# Side-chain replacements in a nanobody against a DUF5615 domain protein

The target, a DUF5615 domain-containing protein from Alphaproteobacteria: MRFVVDANLPPDIADWLRSRGHDAVAVRDLGLRESPDGPIWDAALARGAVVITKDADFAMWALSRDPAPRIVWLRTGNLRRRAQLEHLDKVWLSVLNRLANDAPIVEVW

The starting nanobody (VHH): QVQLQESGGGLVQAGGSLRLSCAVSGITSDLYIVYWYRQAPGKQRELVAIIYPDGGTDYADSAKGRFTISRDNTKNTVYLQMDNLKPEDTAVYYCNAEYEYEDYWGQGTQVTVSS

Predicted starting complex, target first:
Amino acid sequence: MRFVVDANLPPDIADWLRSRGHDAVAVRDLGLRESPDGPIWDAALARGAVVITKDADFAMWALSRDPAPRIVWLRTGNLRRRAQLEHLDKVWLSVLNRLANDAPIVEVW
Amino acid sequence: QVQLQESGGGLVQAGGSLRLSCAVSGITSDLYIVYWYRQAPGKQRELVAIIYPDGGTDYADSAKGRFTISRDNTKNTVYLQMDNLKPEDTAVYYCNAEYEYEDYWGQGTQVTVSS
Repeated sequence: MRFVVDANLPPDIADWLRSRGHDAVAVRDLGLRESPDGPIWDAALARGAVVITKDADFAMWALSRDPAPRIVWLRTGNLRRRAQLEHLDKVWLSVLNRLANDAPIVEVW
Repeated sequence: QVQLQESGGGLVQAGGSLRLSCAVSGITSDLYIVYWYRQAPGKQRELVAIIYPDGGTDYADSAKGRFTISRDNTKNTVYLQMDNLKPEDTAVYYCNAEYEYEDYWGQGTQVTVSS
């Protein structure tokens, strides 16, 4: 599956996704590090990618815009890097199952 | 060019076992993810198990402790060992390979578990 990892998340998330064989890029690797959310959104649509973010604005846009990329919205708060990866690892099949059934937003608590 | 072929489905009594195979052809590398999905009539498709290129695995709660996914890279085949089968496991089972940004699907194999 293709992912774009938002700039305010640890780049280790993109590395972790790639180690599992996914196509994942961090926003900075697209040259969009300091861009507003609009260009990031458009880049995700162009790539057919799911956006992974902590930003509620992407979730709001996914409910109100068409077309929209699918969103994985991390609502776990400010976890340390390792704890964030461990939590994602624990729930990852559930996230992928929700995405495979065309959920527009998958919230990770 | 990439093709997936499921086999090993059939009719089995509750408590029995089946081993599903997903033969992958047209991929010259081991760098692909394999998913096993199932879909019962009138229900959403459900992800059952995943095997990653690094050998890592994930299982749905409904499959944990009963199902085991594995791969044999010398045969380019992924297996789903299903033990202690229940009537609720009755579905068409599909393998899906994700390789070079594309998804490839098999045709599915029917698993029917009788009480």

The site combined the target's M1, R2 and R20 to D23 with a helical surface around L93, L96, N97, A100 and N101. The binder's CDRs covered the first region, where binder D58 formed a salt bridge with target R20. Its framework and part of CDR2 lay against the second. Numbering is sequential along each chain and follows no antibody scheme.

All structures and binding effects here were computed, and none was tested experimentally.

## Y52F

Introducing Y52F into the binder sharply decreased its predicted affinity. In CDR2, Y52 had rested against target R20, whereas the mutant could not be placed reliably on the target. Phenylalanine lacks only the hydroxyl, which suggests that this polar group mattered, although the starting contacts showed no hydrogen bond for it.

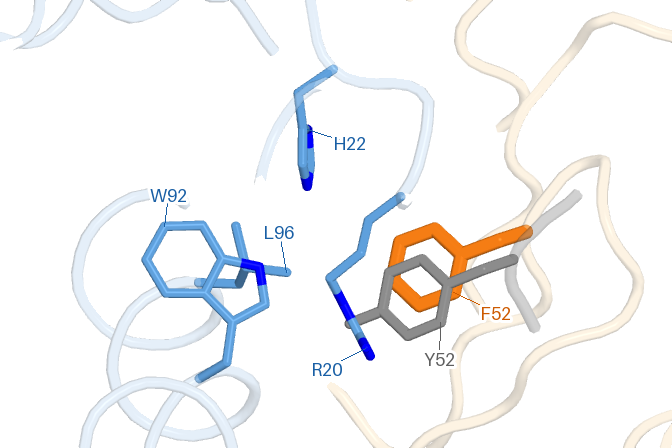
Y52F, with the old side chain in gray, the new one in orange, and target R20, H22, W92 and L96 in blue. Only one of the repeated predictions is pictured each time, with dashes for its possible hydrogen bonds; the description keeps to bonds found in a majority of the models.

## I33W and Y101V

With I33W and Y101V, predicted affinity was severely compromised. I33 in CDR1 had packed against target R20, G21 and H22. Y101 in CDR3 had lain against target R2 and D23, with a backbone hydrogen bond to R2. No dependable complex emerged. Tryptophan may have crowded the loop, or valine may have covered too little surface.

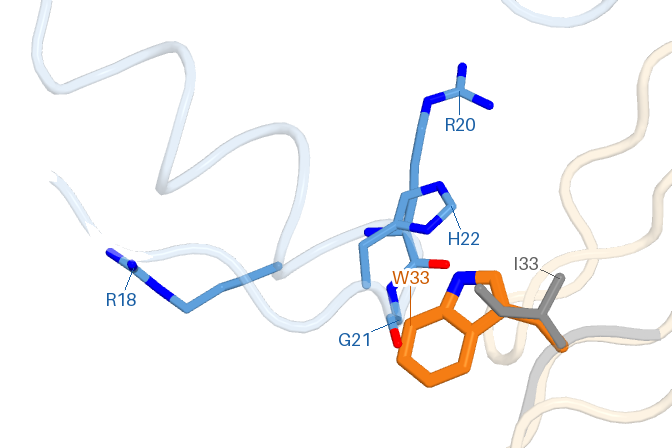
I33W, laid onto the earlier design's pose, near target R18, R20, G21 and H22.

## I33N and Y59W

I33N with Y59W was expected to weaken binding greatly. The pair made the side chain against target R20 to H22 polar and enlarged a CDR2 residue that had only grazed target L93. The mutant's binding geometry was uncertain, and this pair alone could not separate the two effects.

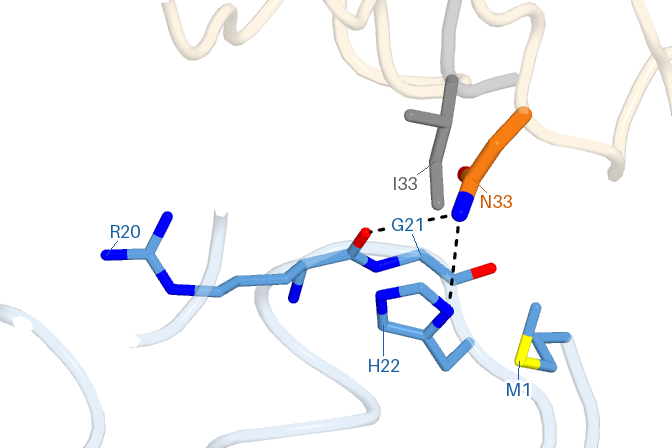
I33N beside target M1, R20, G21 and H22.

## I50F

The I50F change hurt predicted binding badly. I50 in CDR2 had made a hydrophobic contact with target L93, and no convincing arrangement was found with phenylalanine. Both side chains are nonpolar, so the ring's size or shape was the likelier problem.

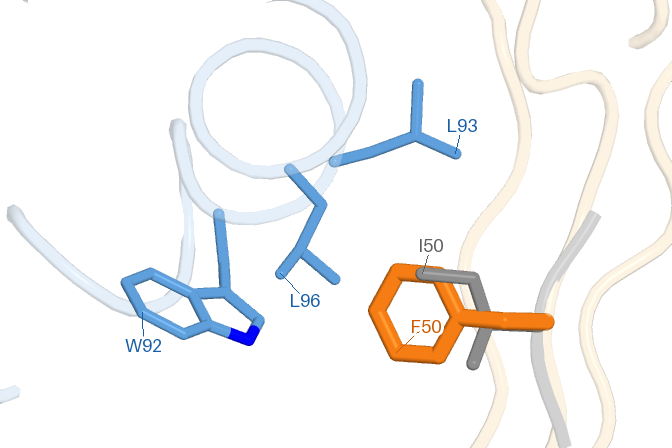
I50F facing target W92, L93 and L96.

## Y35F

Mutant Y35F was predicted to be strongly affinity-lowering. Y35 in CDR1 had only brushed target H22 and L96, yet removing its hydroxyl left the complex poorly defined. Such light contacts did not explain so large a loss.

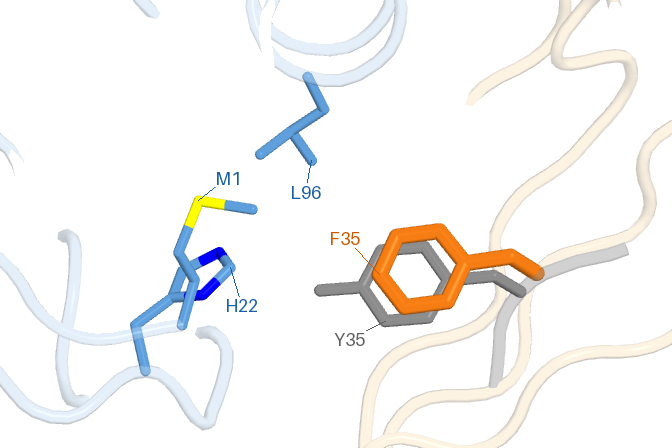
Y35F near target M1, H22 and L96.

## I33N

With I33N alone, modelled binding went far down, so this replacement did not need Y59W to do harm. Isoleucine's packing against target R20, G21 and H22 gave way to an unreliable placement. An amide is costly to remove from water and probably suited that spot poorly. The starting sequence remained the working design.

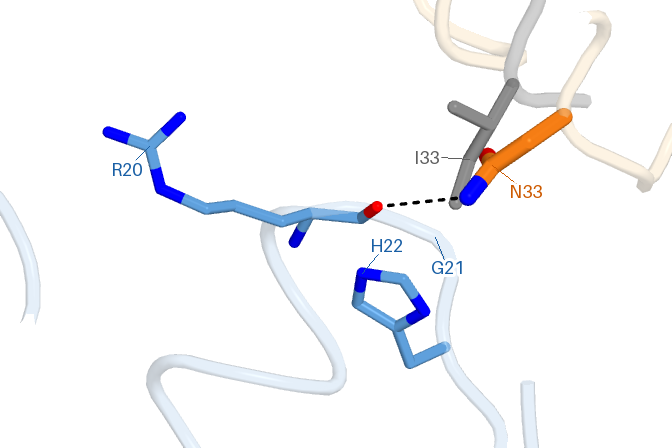
I33N against target R20, G21 and H22.

## G56S

Introducing G56S increased the binder's predicted affinity. This CDR2 glycine had made no consistent target contact, while serine just reached target R20. That touch may have contributed, as may the reduced backbone freedom that comes with replacing glycine. G56S entered the working design.

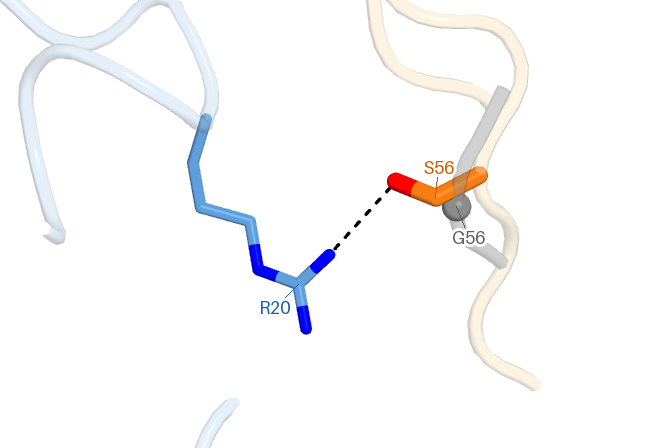
G56S near target R20.

## P53F

On that background, P53F improved predicted affinity. The CDR2 proline had only skimmed target R20 and G21, whereas phenylalanine packed against both. The added surface apparently outweighed the loss of binder I33's packing against target H22. The working design now carried G56S and P53F.

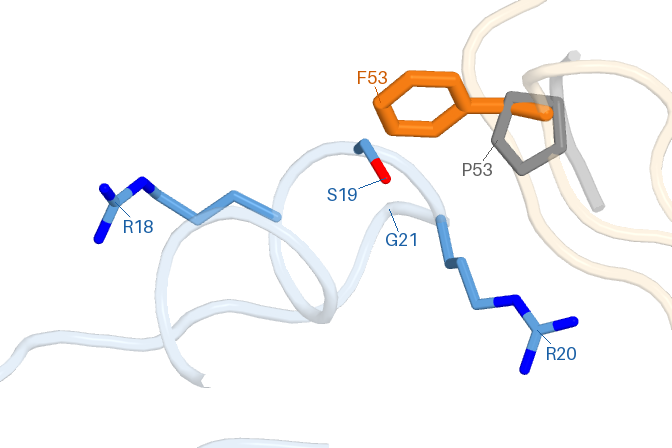
P53F beside target R18, S19, R20 and G21.

## D54S and E98I

D54S with E98I was expected to weaken binding markedly. D54 in CDR2 had lightly touched target S19 and R20, and E98 in CDR3 had hydrogen-bonded to the backbone of target M1. The mutant gave no trustworthy complex. An isoleucine side chain cannot make that bond, a plausible cause, although D54S may have shared the blame.

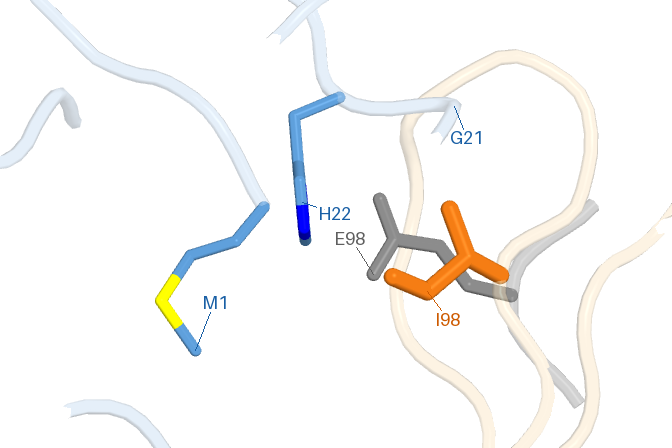
E98I near target M1, G21 and H22.

## I33V and F53L

Together, I33V and F53L hurt predicted binding substantially. I33 had packed against target G21, but the shorter valine only grazed R20 and G21. Leucine at 53 kept the G21 contact and lost R20. Binder Y52 gained packing against target W92, and binder Y101 against target H22, but this apparently did not offset the thinner cover over R20 and G21.

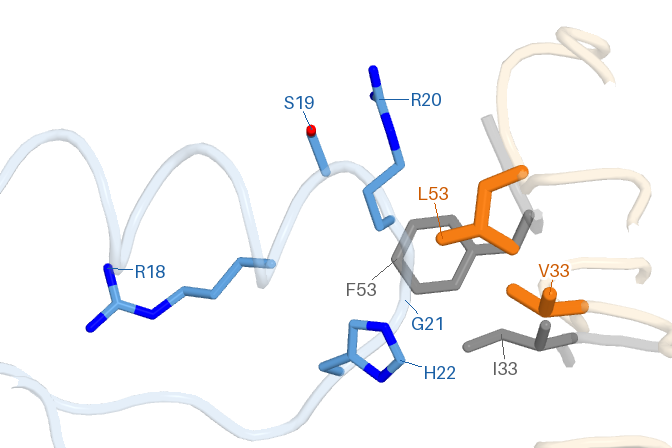
F53L and I33V along target residues R18 to H22.

## D58T and Y59R

The CDR2 mutant carrying D58T and Y59R was computed to be strongly affinity-lowering. Threonine preserved the packing against target L93 but lost the salt bridge to target R20, and binder F53 also stopped packing against R20. Arginine at 59 only brushed L93, as tyrosine had. Losing the charge pair seemed the likeliest cause, though the added positive charge could also have contributed.

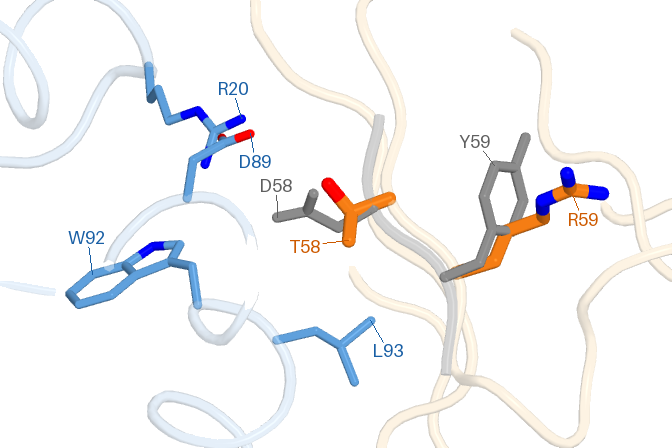
D58T and Y59R with target R20, D89, W92 and L93.

## Y59M

With Y59M, predicted binding stayed about where it was. Tyrosine and methionine each made only glancing contact with target L93, suggesting that the aromatic ring added little there. The working design kept Y59.

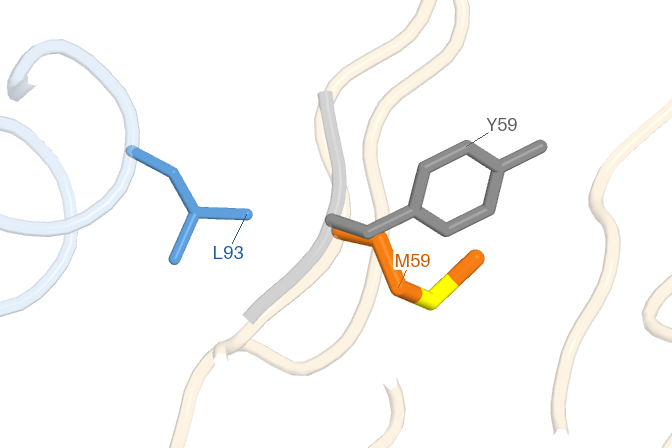
Y59M beside target L93.

## I50M

Introducing I50M greatly decreased predicted affinity. Isoleucine had sat against target L93, and with methionine the binder had no well-defined position. Methionine is similar in volume but unbranched and more flexible. Taken with I50F, this suggested that hydrophobicity alone was insufficient.

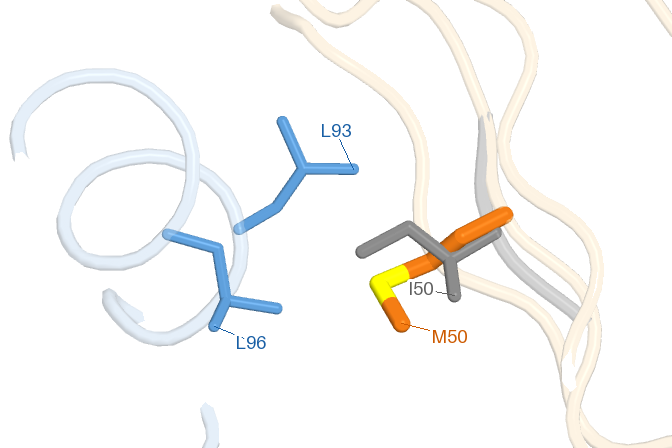
I50M facing target L93 and L96.

## I50L and E98M

For I50L with E98M, computed affinity was heavily compromised, and the new contacts could not be established. Leucine moved the branch point of the side chain that had met target L93, while methionine removed the carboxylate that had bonded to target M1's backbone. Either could have caused the loss.

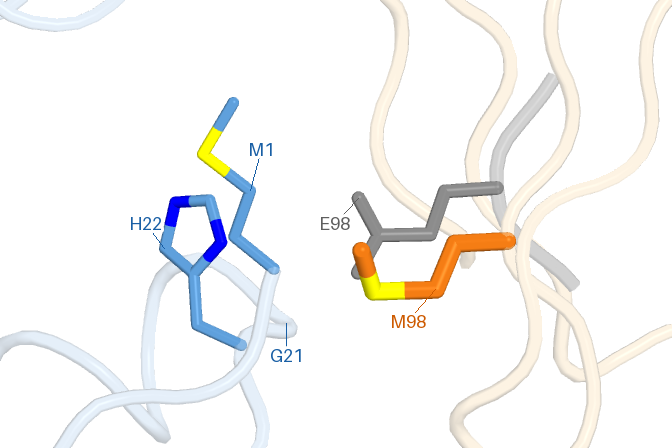
E98M near target M1, G21 and H22.

## I33F and D58N

I33F with D58N was expected to weaken binding severely. I33 had lain against target G21, while D58 had paired with target R20 and packed against L93. The mutant yielded no credible bound structure. Asparagine keeps aspartate's shape without its charge, and phenylalanine adds bulk, so lost attraction and crowding were both possible.

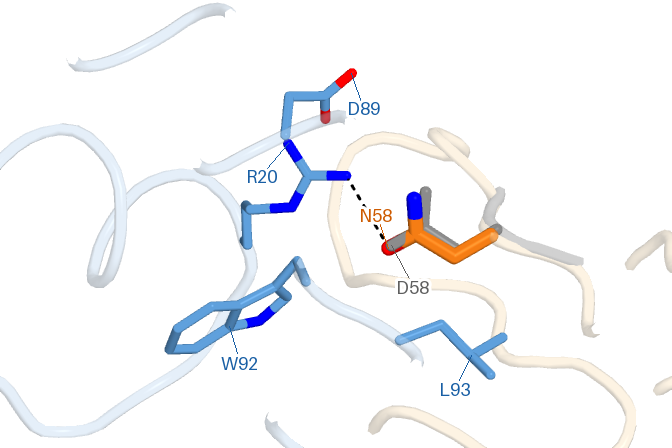
D58N with target R20, D89, W92 and L93.

## Y52D and F53L

The combined Y52D and F53L change hurt modelled binding badly. Both original rings had packed against target R20, with F53 also covering G21, and the mutant's placement was unresolved. An aspartate near arginine might look attractive, but any such attraction apparently failed to make up for the lost rings.

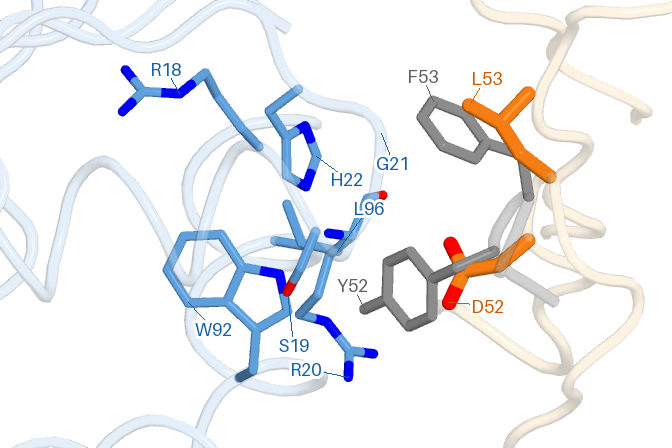
Y52D and F53L with target R18 to H22, W92 and L96.

## F53A and E98D

The mutant with F53A and E98D was predicted to be affinity-enhancing. In place of phenylalanine's packing against target R20 and G21, A53 made a backbone-to-backbone hydrogen bond with R20. The shorter D98 retained the bond to target M1's backbone. Binder I33 regained packing against target R20 and H22, and binder Y52 gained target W92.

A smaller residue at 53 may have let CDR2 settle closer, but neither replacement was tried alone. Both joined G56S in the working design.

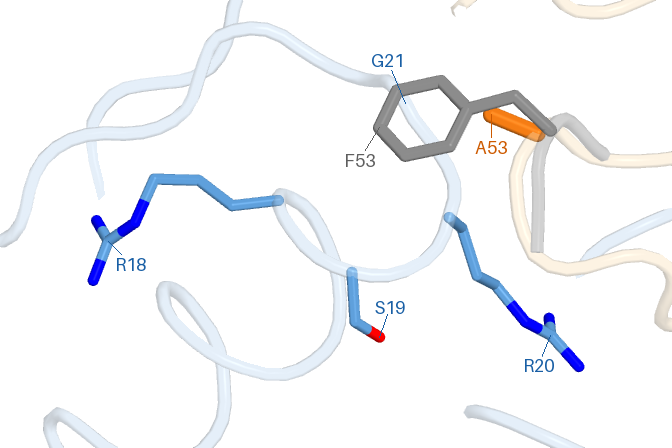
F53A beside target R18, S19, R20 and G21.

## D54H

With D54H, predicted binding went down steeply. D54 had by now packed against target S19, which histidine hardly reached. Binder Y52 gained a hydrogen bond to target R20 but lost its packing against W92. Binder I33's packing and A53's backbone bond, both with R20, also disappeared. The larger side chain probably disturbed how the whole loop sat.

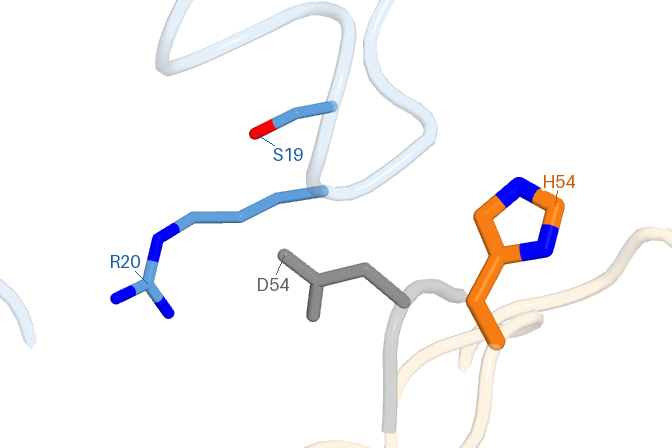
D54H near target S19 and R20.

## E100Q

Introducing E100Q left predicted affinity essentially unchanged. E100 in CDR3 had made marginal contact with target R2, and glutamine had no persistent partner, so that charge seemed to contribute little. The working design kept E100.

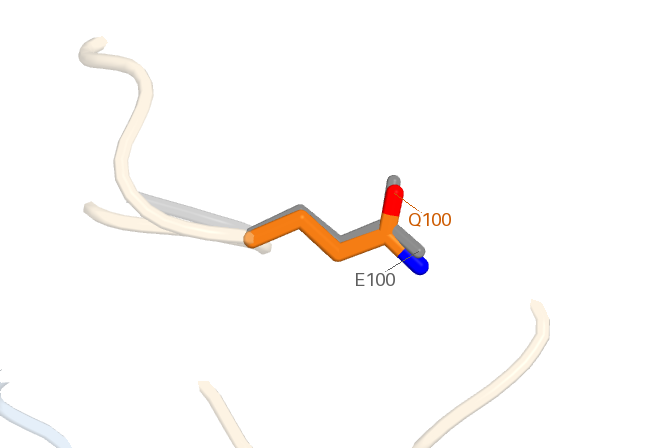
E100Q, with no target residue close enough to be drawn.

## The final design

The best design overall carried P53A, G56S and E98D relative to the start. It was predicted to bind far better than the starting nanobody, with a confidently modelled interface.

Its sequence: QVQLQESGGGLVQAGGSLRLSCAVSGITSDLYIVYWYRQAPGKQRELVAIIYADGSTDYADSAKGRFTISRDNTKNTVYLQMDNLKPEDTAVYYCNADYEYEDYWGQGTQVTVSS

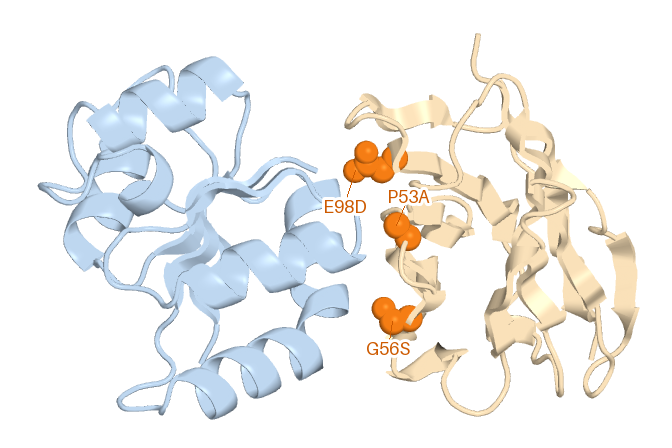
The final complex, with the target in pale blue, the binder in pale orange, and side chains that differ from the start as orange spheres.

## What this target wants from a binder

The predictions favored a close fit around target R20. Binder D58 supplied a negative charge, I33 compact nonpolar packing, and Y52 a ring contacting both R20 and target W92. Serine was preferred to glycine at binder position 56, and aspartate to histidine at 54, beside target S19. At 53, phenylalanine beat proline, but the best combination paired alanine, bonded through its backbone to R20, with D98.

On the target's helical surface, the predictions favored isoleucine at binder position 50 against L93. The binder's framework added L47 against target L93, L96 and N97, Y37 against A100, and Q44 and R45 at N101, although these were never varied. At the target's N-terminus, the favored designs kept an acid at binder position 98 for the M1 backbone and Y101 against R2. In the final design, binder E102 also formed a salt bridge with R2.

The single replacements argued against removing the hydroxyl of binder Y35 or Y52, or placing asparagine at 33, phenylalanine or methionine at 50, or histidine at 54. Resizing I33, placing leucine at 53, shrinking Y101 and removing the acid at 58 or 98 also looked unfavorable, though only on the evidence of paired replacements. Binder positions 59 and 100 tolerated methionine and glutamine, respectively, with no predicted gain.